# Fitting a nanobody to a Vibrionales methyltransferase

A methionine sits on a helix of the target, a SAM-dependent methyltransferase from Vibrionales, where the starting nanobody's CDR1, CDR3 and framework converge. Around it lie more helical side chains and several loops.

Target sequence: MVTDNFFYNAELYRDYSELVIERQMRGSDLLICCLDTGQYYDSFSLAMLHSYYEQKTEMISSGFCRIMSLVDNNSFRKINCKGNFKERLFSNTRGELAEYLESNKVKMKNSHFSINRKIENKITFNNFDHVNFNQYNSRLDAIVIASLTNEYHDIVRKYAQDILIPGGHVFICDNSHALELKGMRCLKKGVYVRV

Starting nanobody: QVQLVESGGGLVQAGGSLRLSCTASGRSISGFVMAWFRQAPGKERDRVSAISSTGGYTWYHDSVKGRFTISRDNAKNTVYLQMNSLKPEDTAVYYCAAAGLSPENPLDIELYWGQGTQVTVSS

In silico complex, binder last:
Amino acid sequence: MVTDNFFYNAELYRDYSELVIERQMRGSDLLICCLDTGQYYDSFSLAMLHSYYEQKTEMISSGFCRIMSLVDNNSFRKINCKGNFKERLFSNTRGELAEYLESNKVKMKNSHFSINRKIENKITFNNFDHVNFNQYNSRLDAIVIASLTNEYHDIVRKYAQDILIPGGHVFICDNSHALELKGMRCLKKGVYVRV
Amino acid sequence: QVQLVESGGGLVQAGGSLRLSCTASGRSISGFVMAWFRQAPGKERDRVSAISSTGGYTWYHDSVKGRFTISRDNAKNTVYLQMNSLKPEDTAVYYCAAAGLSPENPLDIELYWGQGTQVTVSS
Repeated sequence: MVTDNFFYNAELYRDYSELVIERQMRGSDLLICCLDTGQYYDSFSLAMLHSYYEQKTEMISSGFCRIMSLVDNNSFRKINCKGNFKERLFSNTRGELAEYLESNKVKMKNSHFSINRKIENKITFNNFDHVNFNQYNSRLDAIVIASLTNEYHDIVRKYAQDILIPGGHVFICDNSHALELKGMRCLKKGVYVRV
Repeated sequence: QVQLVESGGGLVQAGGSLRLSCTASGRSISGFVMAWFRQAPGKERDRVSAISSTGGYTWYHDSVKGRFTISRDNAKNTVYLQMNSLKPEDTAVYYCAAAGLSPENPLDIELYWGQGTQVTVSS
């Protein structure tokens, strides 16, 4: 089981963060697609991380991040409380970052929390059956996959080379298998770049 | 802790060239995205160029593309900005910046700035 908390796969999130830093140094907007689970840990992890980095690098950041969070139709229909989480510590965070993240929890009933609306607003939620992926022709900076299901494998295999910008990345948080993706070069297990 | 020191600035005539250097101390720049910014009098700080931690990707603001070249030499812990075909509008204080992940706090970033070096391009 790979994704059962925020920031669970530290190595992959470090690789992702290096891409983000490079784009922020250029002042570029970031368009991210997250193929998520029904728990939304990775969509919210991405949003929280971007929010922190935007604050931390305000002097040089002129872009913003938009995250399209996609799940299967069943999970999407069940989402009664998008961003309603049982109280927990975030994985793989310390110091100023951890303090920032904790300060953005909004207390809810039954020892649950939501994430500050400013951060949540970076995310647009949908199901992948209703998305026309062709509209993203060479516009996405990254695709982040929380758990590689057959459906997500098919989506990435079919669309990744066309919807990512050159130099755009695929990150697979559950790193159980190496993949061959058309038009992509594997940099390491779970990390691919469009040539 | 990383300290960045720029050098190579000065007065040059339009059409001329300068090479700026930014040398880091404290830690290796091999894990950092390096960038040059500039700030003209009365203006906000602008991006000039950036280079990825591996050197595999470079970026240039349109106003300098084709005239300026960023490079890095990790063995010397130095990043360079070669500035050719200089124009009066290139006059500014040039700053080196380094951004990278913290070795101590997972997923945290560190951002360091140099003190700047003056470049003046006369007509």

Every structure and outcome here is computed by prediction, and none is measured. Numbering runs sequentially along each chain, without an antibody scheme. Each round edits the incumbent, the best binder so far.

## 1. L107→F

What happens when CDR3 takes L107→F? The variant underperforms in silico. Leucine rests against target F7, Y13 and R14. The ring trades F7 for A10, T93 and L97, keeping the backbone hydrogen bond to target Y53. Next door, binder D108 loses its packing on target Y52 and its salt bridge to K56, suggesting that the extra bulk shifts the loop.

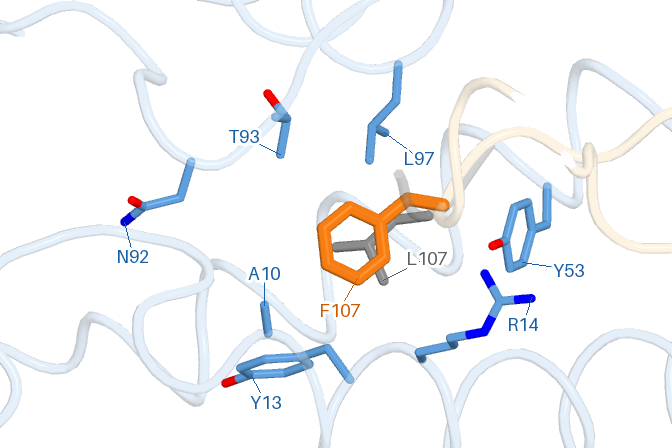
L107→F near target Y13, R14, Y53 and L97, with the old side chain gray, the new one orange and target residues blue. These views use one predicted model apiece and draw its polar contacts as dashes; only those that persist from model to model count as bonds in the text.

## 2. L101→H

How does L101→H, also in CDR3, fare? Predicted binding is essentially unchanged. Histidine keeps leucine's contacts with target R14, S17 and E18, gives up I21 and hydrogen-bonds to S17. On this partly polar stretch of helix, the exchange may simply balance. The starting design stays.

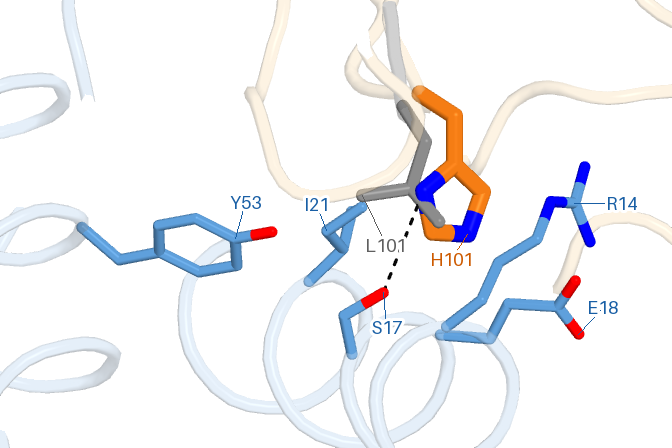
L101→H beside target R14, S17, E18 and I21.

## 3. V33→S

What does V33→S do in CDR1? It is predicted to boost binding and becomes the incumbent. Valine touches target I21, E22 and M25, while serine touches only M25, which now also meets binder A50. A smaller side chain may let the methionine settle further into the nanobody.

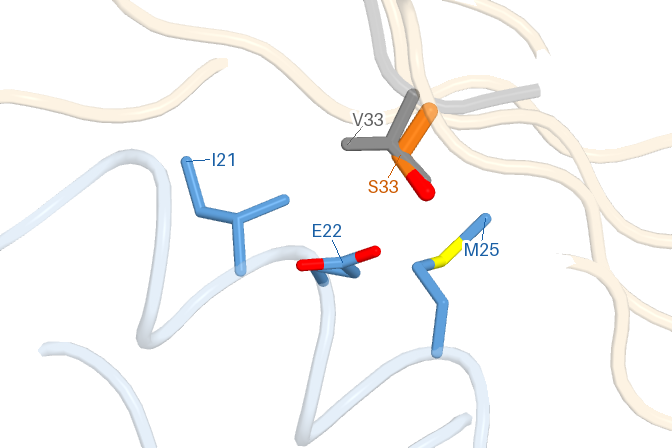
V33→S facing target I21, E22 and M25.

## 4. A99→V

And A99→V, near the base of CDR3? This is a predicted loss. Valine adds target I21 to alanine's contact with M25, but binder R47 loses its hydrogen bonds to the backbone of target Q24 and M25, and its packing on R26. Branching so near the backbone may nudge the helix away.

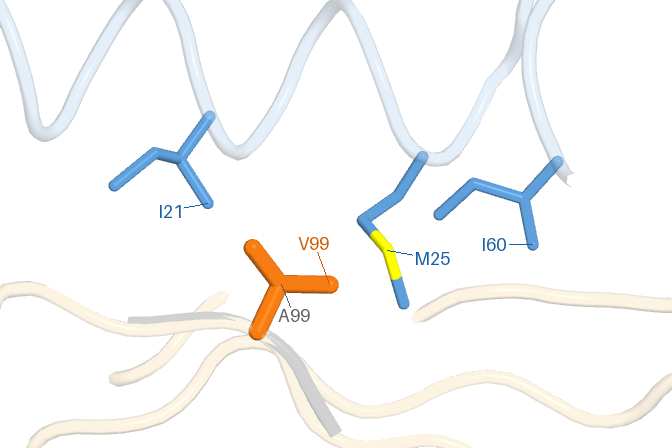
A99→V with target I21, M25 and I60.

## 5. L107→F

How does L107→F behave with serine at binder position 33? It is again predicted to destabilize the complex. The ring reaches target A10, T93 and L97, this time leaving R14. Binder D108 again parts from target Y52 and K56, and binder P106 from target R94. Both backgrounds favor leucine.

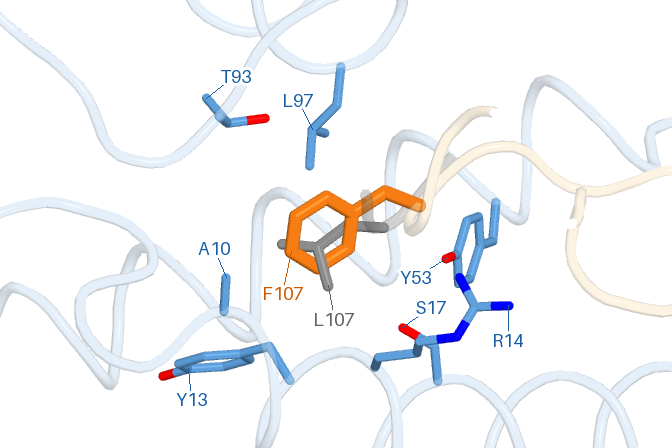
L107→F among target A10, Y13, R14, T93 and L97.

## 6. S33→Y

What follows from S33→Y in CDR1? The design is predicted to bind far more weakly. Tyrosine touches target E22 as well as M25, but binder A50 loses M25, and other contacts shift as far away as binder P106. The ring probably takes space that the target helix needs.

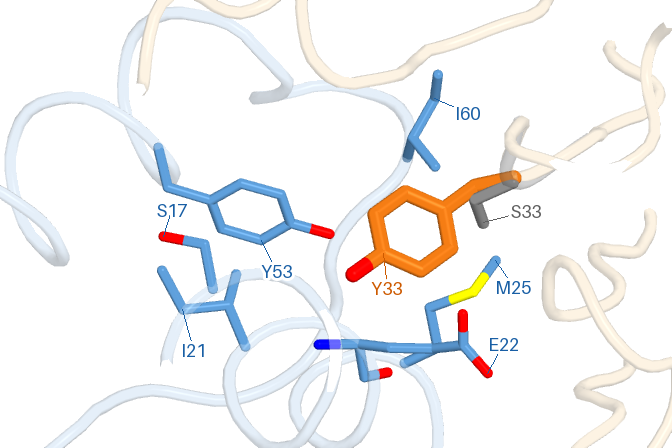
S33→Y near target I21, E22 and M25, with the old binder laid onto the new pose.

## 7. S33→N

What about S33→N? It underperforms in silico. Asparagine also reaches target E22, while binder A99 loses target M25 and binder R47 loses target Q24 and G27. Serine, the smallest residue tried here, remains ahead, so size seems to matter more than polarity.

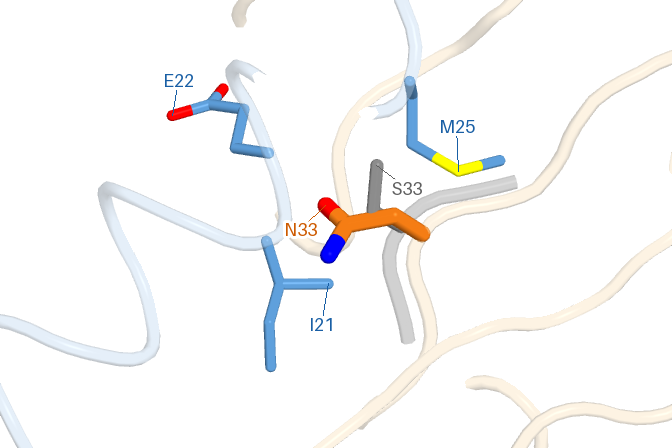
S33→N beside target I21, E22 and M25.

## 8. P106→Y + L107→S

How does CDR3 take P106→Y + L107→S? The pair brings a large predicted loss. Tyrosine meets target R14 where proline met R94. Serine touches just target L97, abandoning F7, Y13, R14 and the backbone bond to Y53, and binder D108 moves toward target G95 and E96. Losing a hydrophobic anchor or proline's rigidity could each be costly, and this round cannot separate them.

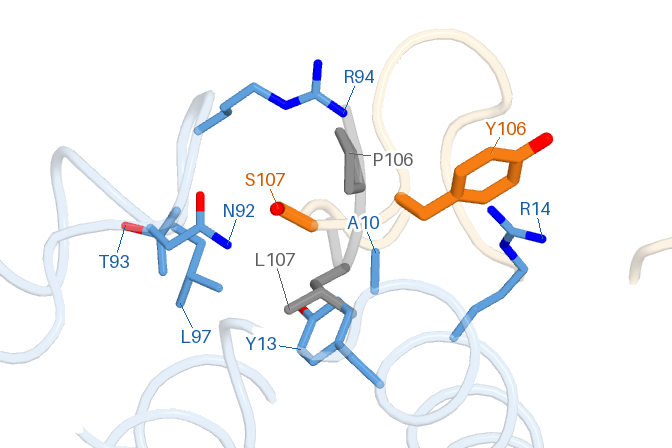
P106→Y + L107→S around target Y13, R14, R94 and L97.

## 9. D108→E

Does D108→E in CDR3 make a difference? It performs about equally in silico, and aspartate stays. Glutamate forgoes the hydrogen bond to target Y52 and the salt bridge to K56, bonding instead to the backbone of E96, whose like charge lies near either acid. The salt bridge thus looks dispensable, and its loss is unlikely to explain the earlier results at binder position 107 by itself.

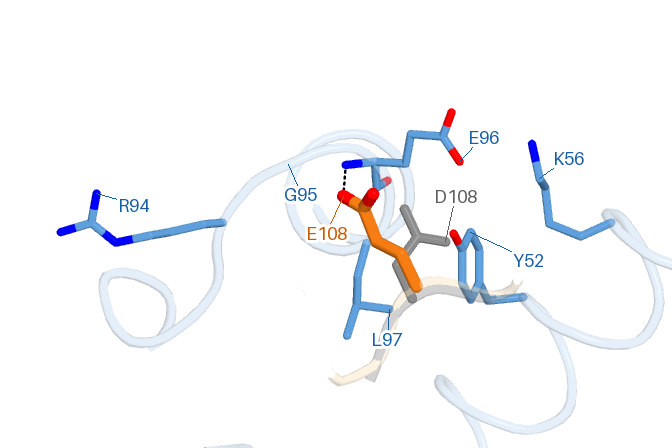
D108→E amid target Y52, K56 and E96.

## 10. Y57→K + I109→L

What comes of Y57→K + I109→L, in CDR2 and CDR3? Together they are predicted to stabilize the complex, and both enter the incumbent. The tyrosine by now only grazes target E22 and R26, whereas lysine forms a salt bridge with E22. Leucine keeps isoleucine's packing on target I21, Y53 and K56, while its backbone hydrogen bond switches from K56 to Y52. Charge pairing, a better-seated loop or both may be responsible.

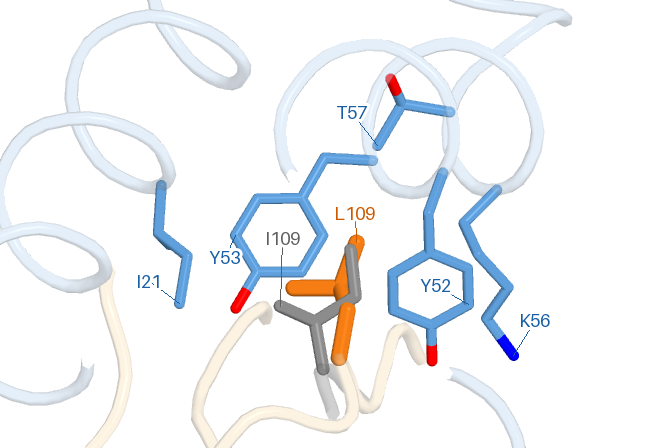
I109→L with target I21, Y52, Y53 and K56.

## 11. A98→H

How does A98→H play out at the base of CDR3? It is predicted to diminish binding sharply. Alanine only brushes target M25, and histidine finds no lasting partner on the target. The contacts do not explain the drop, though a bulky ring might disturb the loop's footing.

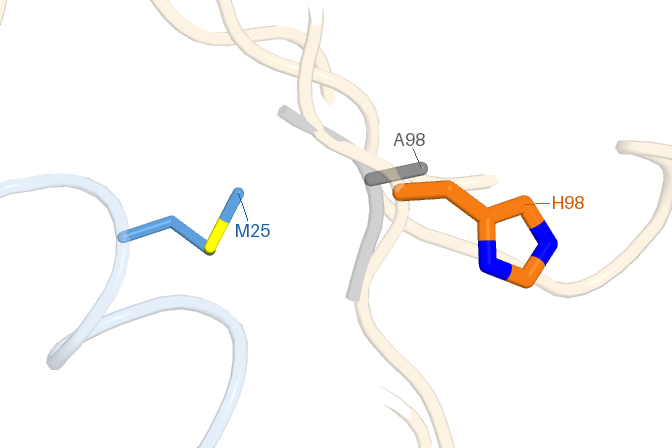
A98→H near target M25.

## 12. L111→E

What is the effect of L111→E, late in CDR3? The variant is predicted to bind more weakly. Leucine leans on target T57, and glutamate hydrogen-bonds to it and to the backbone of E58 and M59. But binder F37 and R47 slip from target I60 to M59, and R47 also loses target Q24. The new bonds apparently fail to repay the disturbed framework contacts.

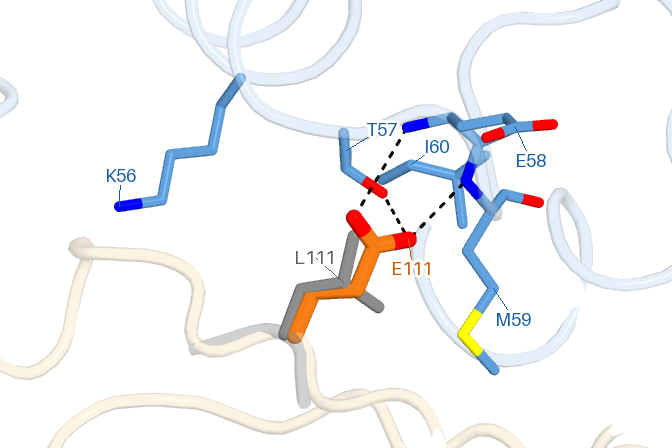
L111→E alongside target T57, E58, M59 and I60.

## 13. N105→R

And N105→R, in the middle of CDR3? There is no clear predicted change, so asparagine remains. It touches target R94 and G95, while arginine keeps only G95 and forms no salt bridge. This position seems fairly tolerant.

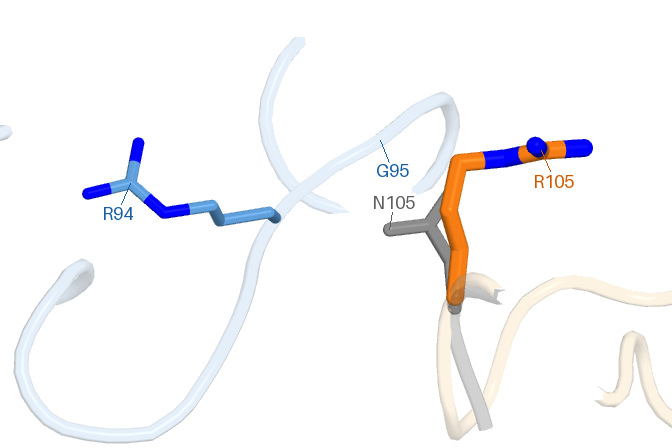
N105→R beside target R94 and G95.

## 14. A99→L

Where does A99→L in CDR3 lead? It outperforms the incumbent in silico and replaces it. Alanine touches only target M25; leucine spans I21, M25 and T57. Binder A35 also gains M25, while binder L111 lets go of T57. Leucine branches farther out than valine, which may let it fill this hydrophobic space without crowding, though valine was tried on an earlier incumbent.

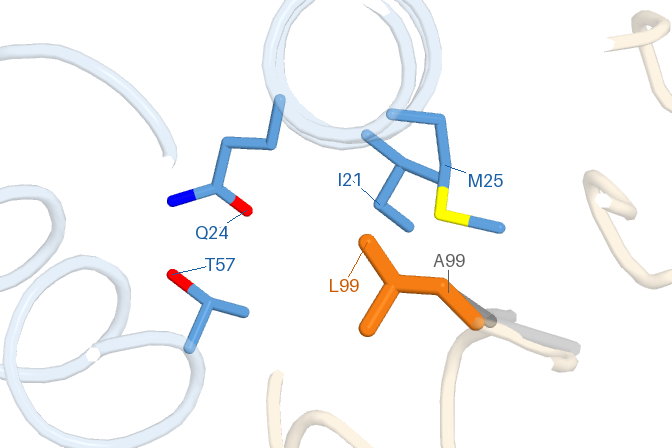
A99→L among target I21, M25 and T57.

## 15. L109→Y

What does L109→Y bring to CDR3? It underperforms badly in silico. Tyrosine keeps leucine's contacts with target I21 and Y53, adds T57 and hydrogen-bonds to the backbone of I21. Its own backbone bond moves from target Y52 to K56, and binder R47 stops packing on target M25. The ring may be too large for this gap between helices.

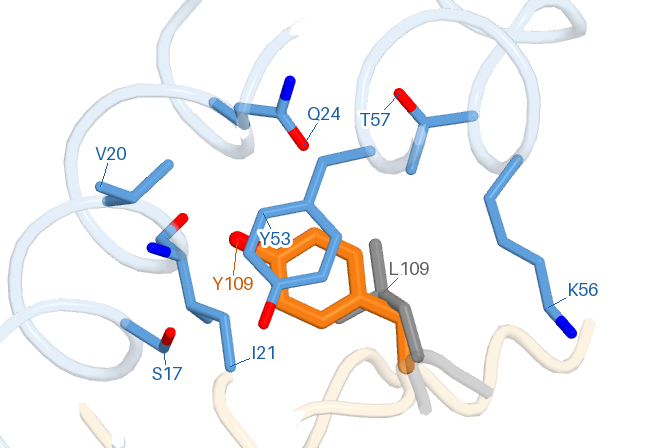
L109→Y amid target I21, Y53, K56 and T57.

## What this target wants

The best design carries V33→S + Y57→K + A99→L + I109→L. It far outperforms the start in silico, with a confidently predicted interface.

Final nanobody: QVQLVESGGGLVQAGGSLRLSCTASGRSISGFSMAWFRQAPGKERDRVSAISSTGGKTWYHDSVKGRFTISRDNAKNTVYLQMNSLKPEDTAVYYCAALGLSPENPLDLELYWGQGTQVTVSS

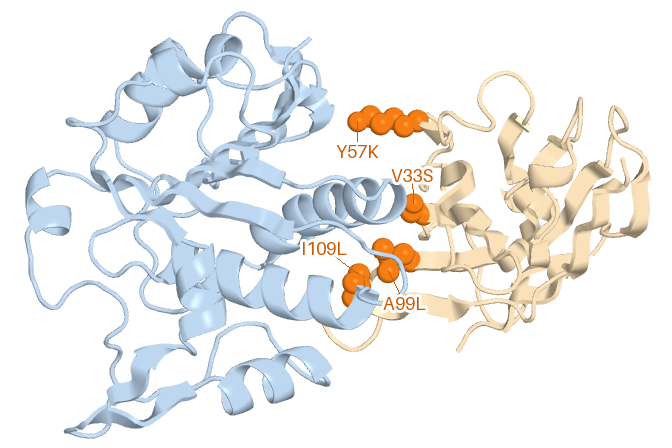
The final complex, with the target pale blue, the binder pale orange and side chains that differ from the start as orange spheres.

The predictions favor enclosing target M25 with small binder residues, S33, A35 and A50, and the longer aliphatic L99. They also favor leucine at binder 107, against target F7, Y13, R14 and L97, and a medium aliphatic residue at 109, against target I21 and Y53. Binder K57 is a less certain preference: it arrives with L109, and its salt bridge is not among the final contacts.

Binder F37 and W113 cover target I60, W59 rests on target R26, and R47 hydrogen-bonds to the backbone of target Q24, M25 and I60. These positions are never edited, but R47 loses contacts in many variants that underperform. Binder positions 101, 105 and 108 tolerate the polar substitutions tried.

The predictions disfavor larger residues at binder 33 and 98, valine at 99, aromatic rings at 107 and 109, glutamate at 111, and P106→Y + L107→S. On this surface, matching each side chain to the available space appears to count for more than adding contacts.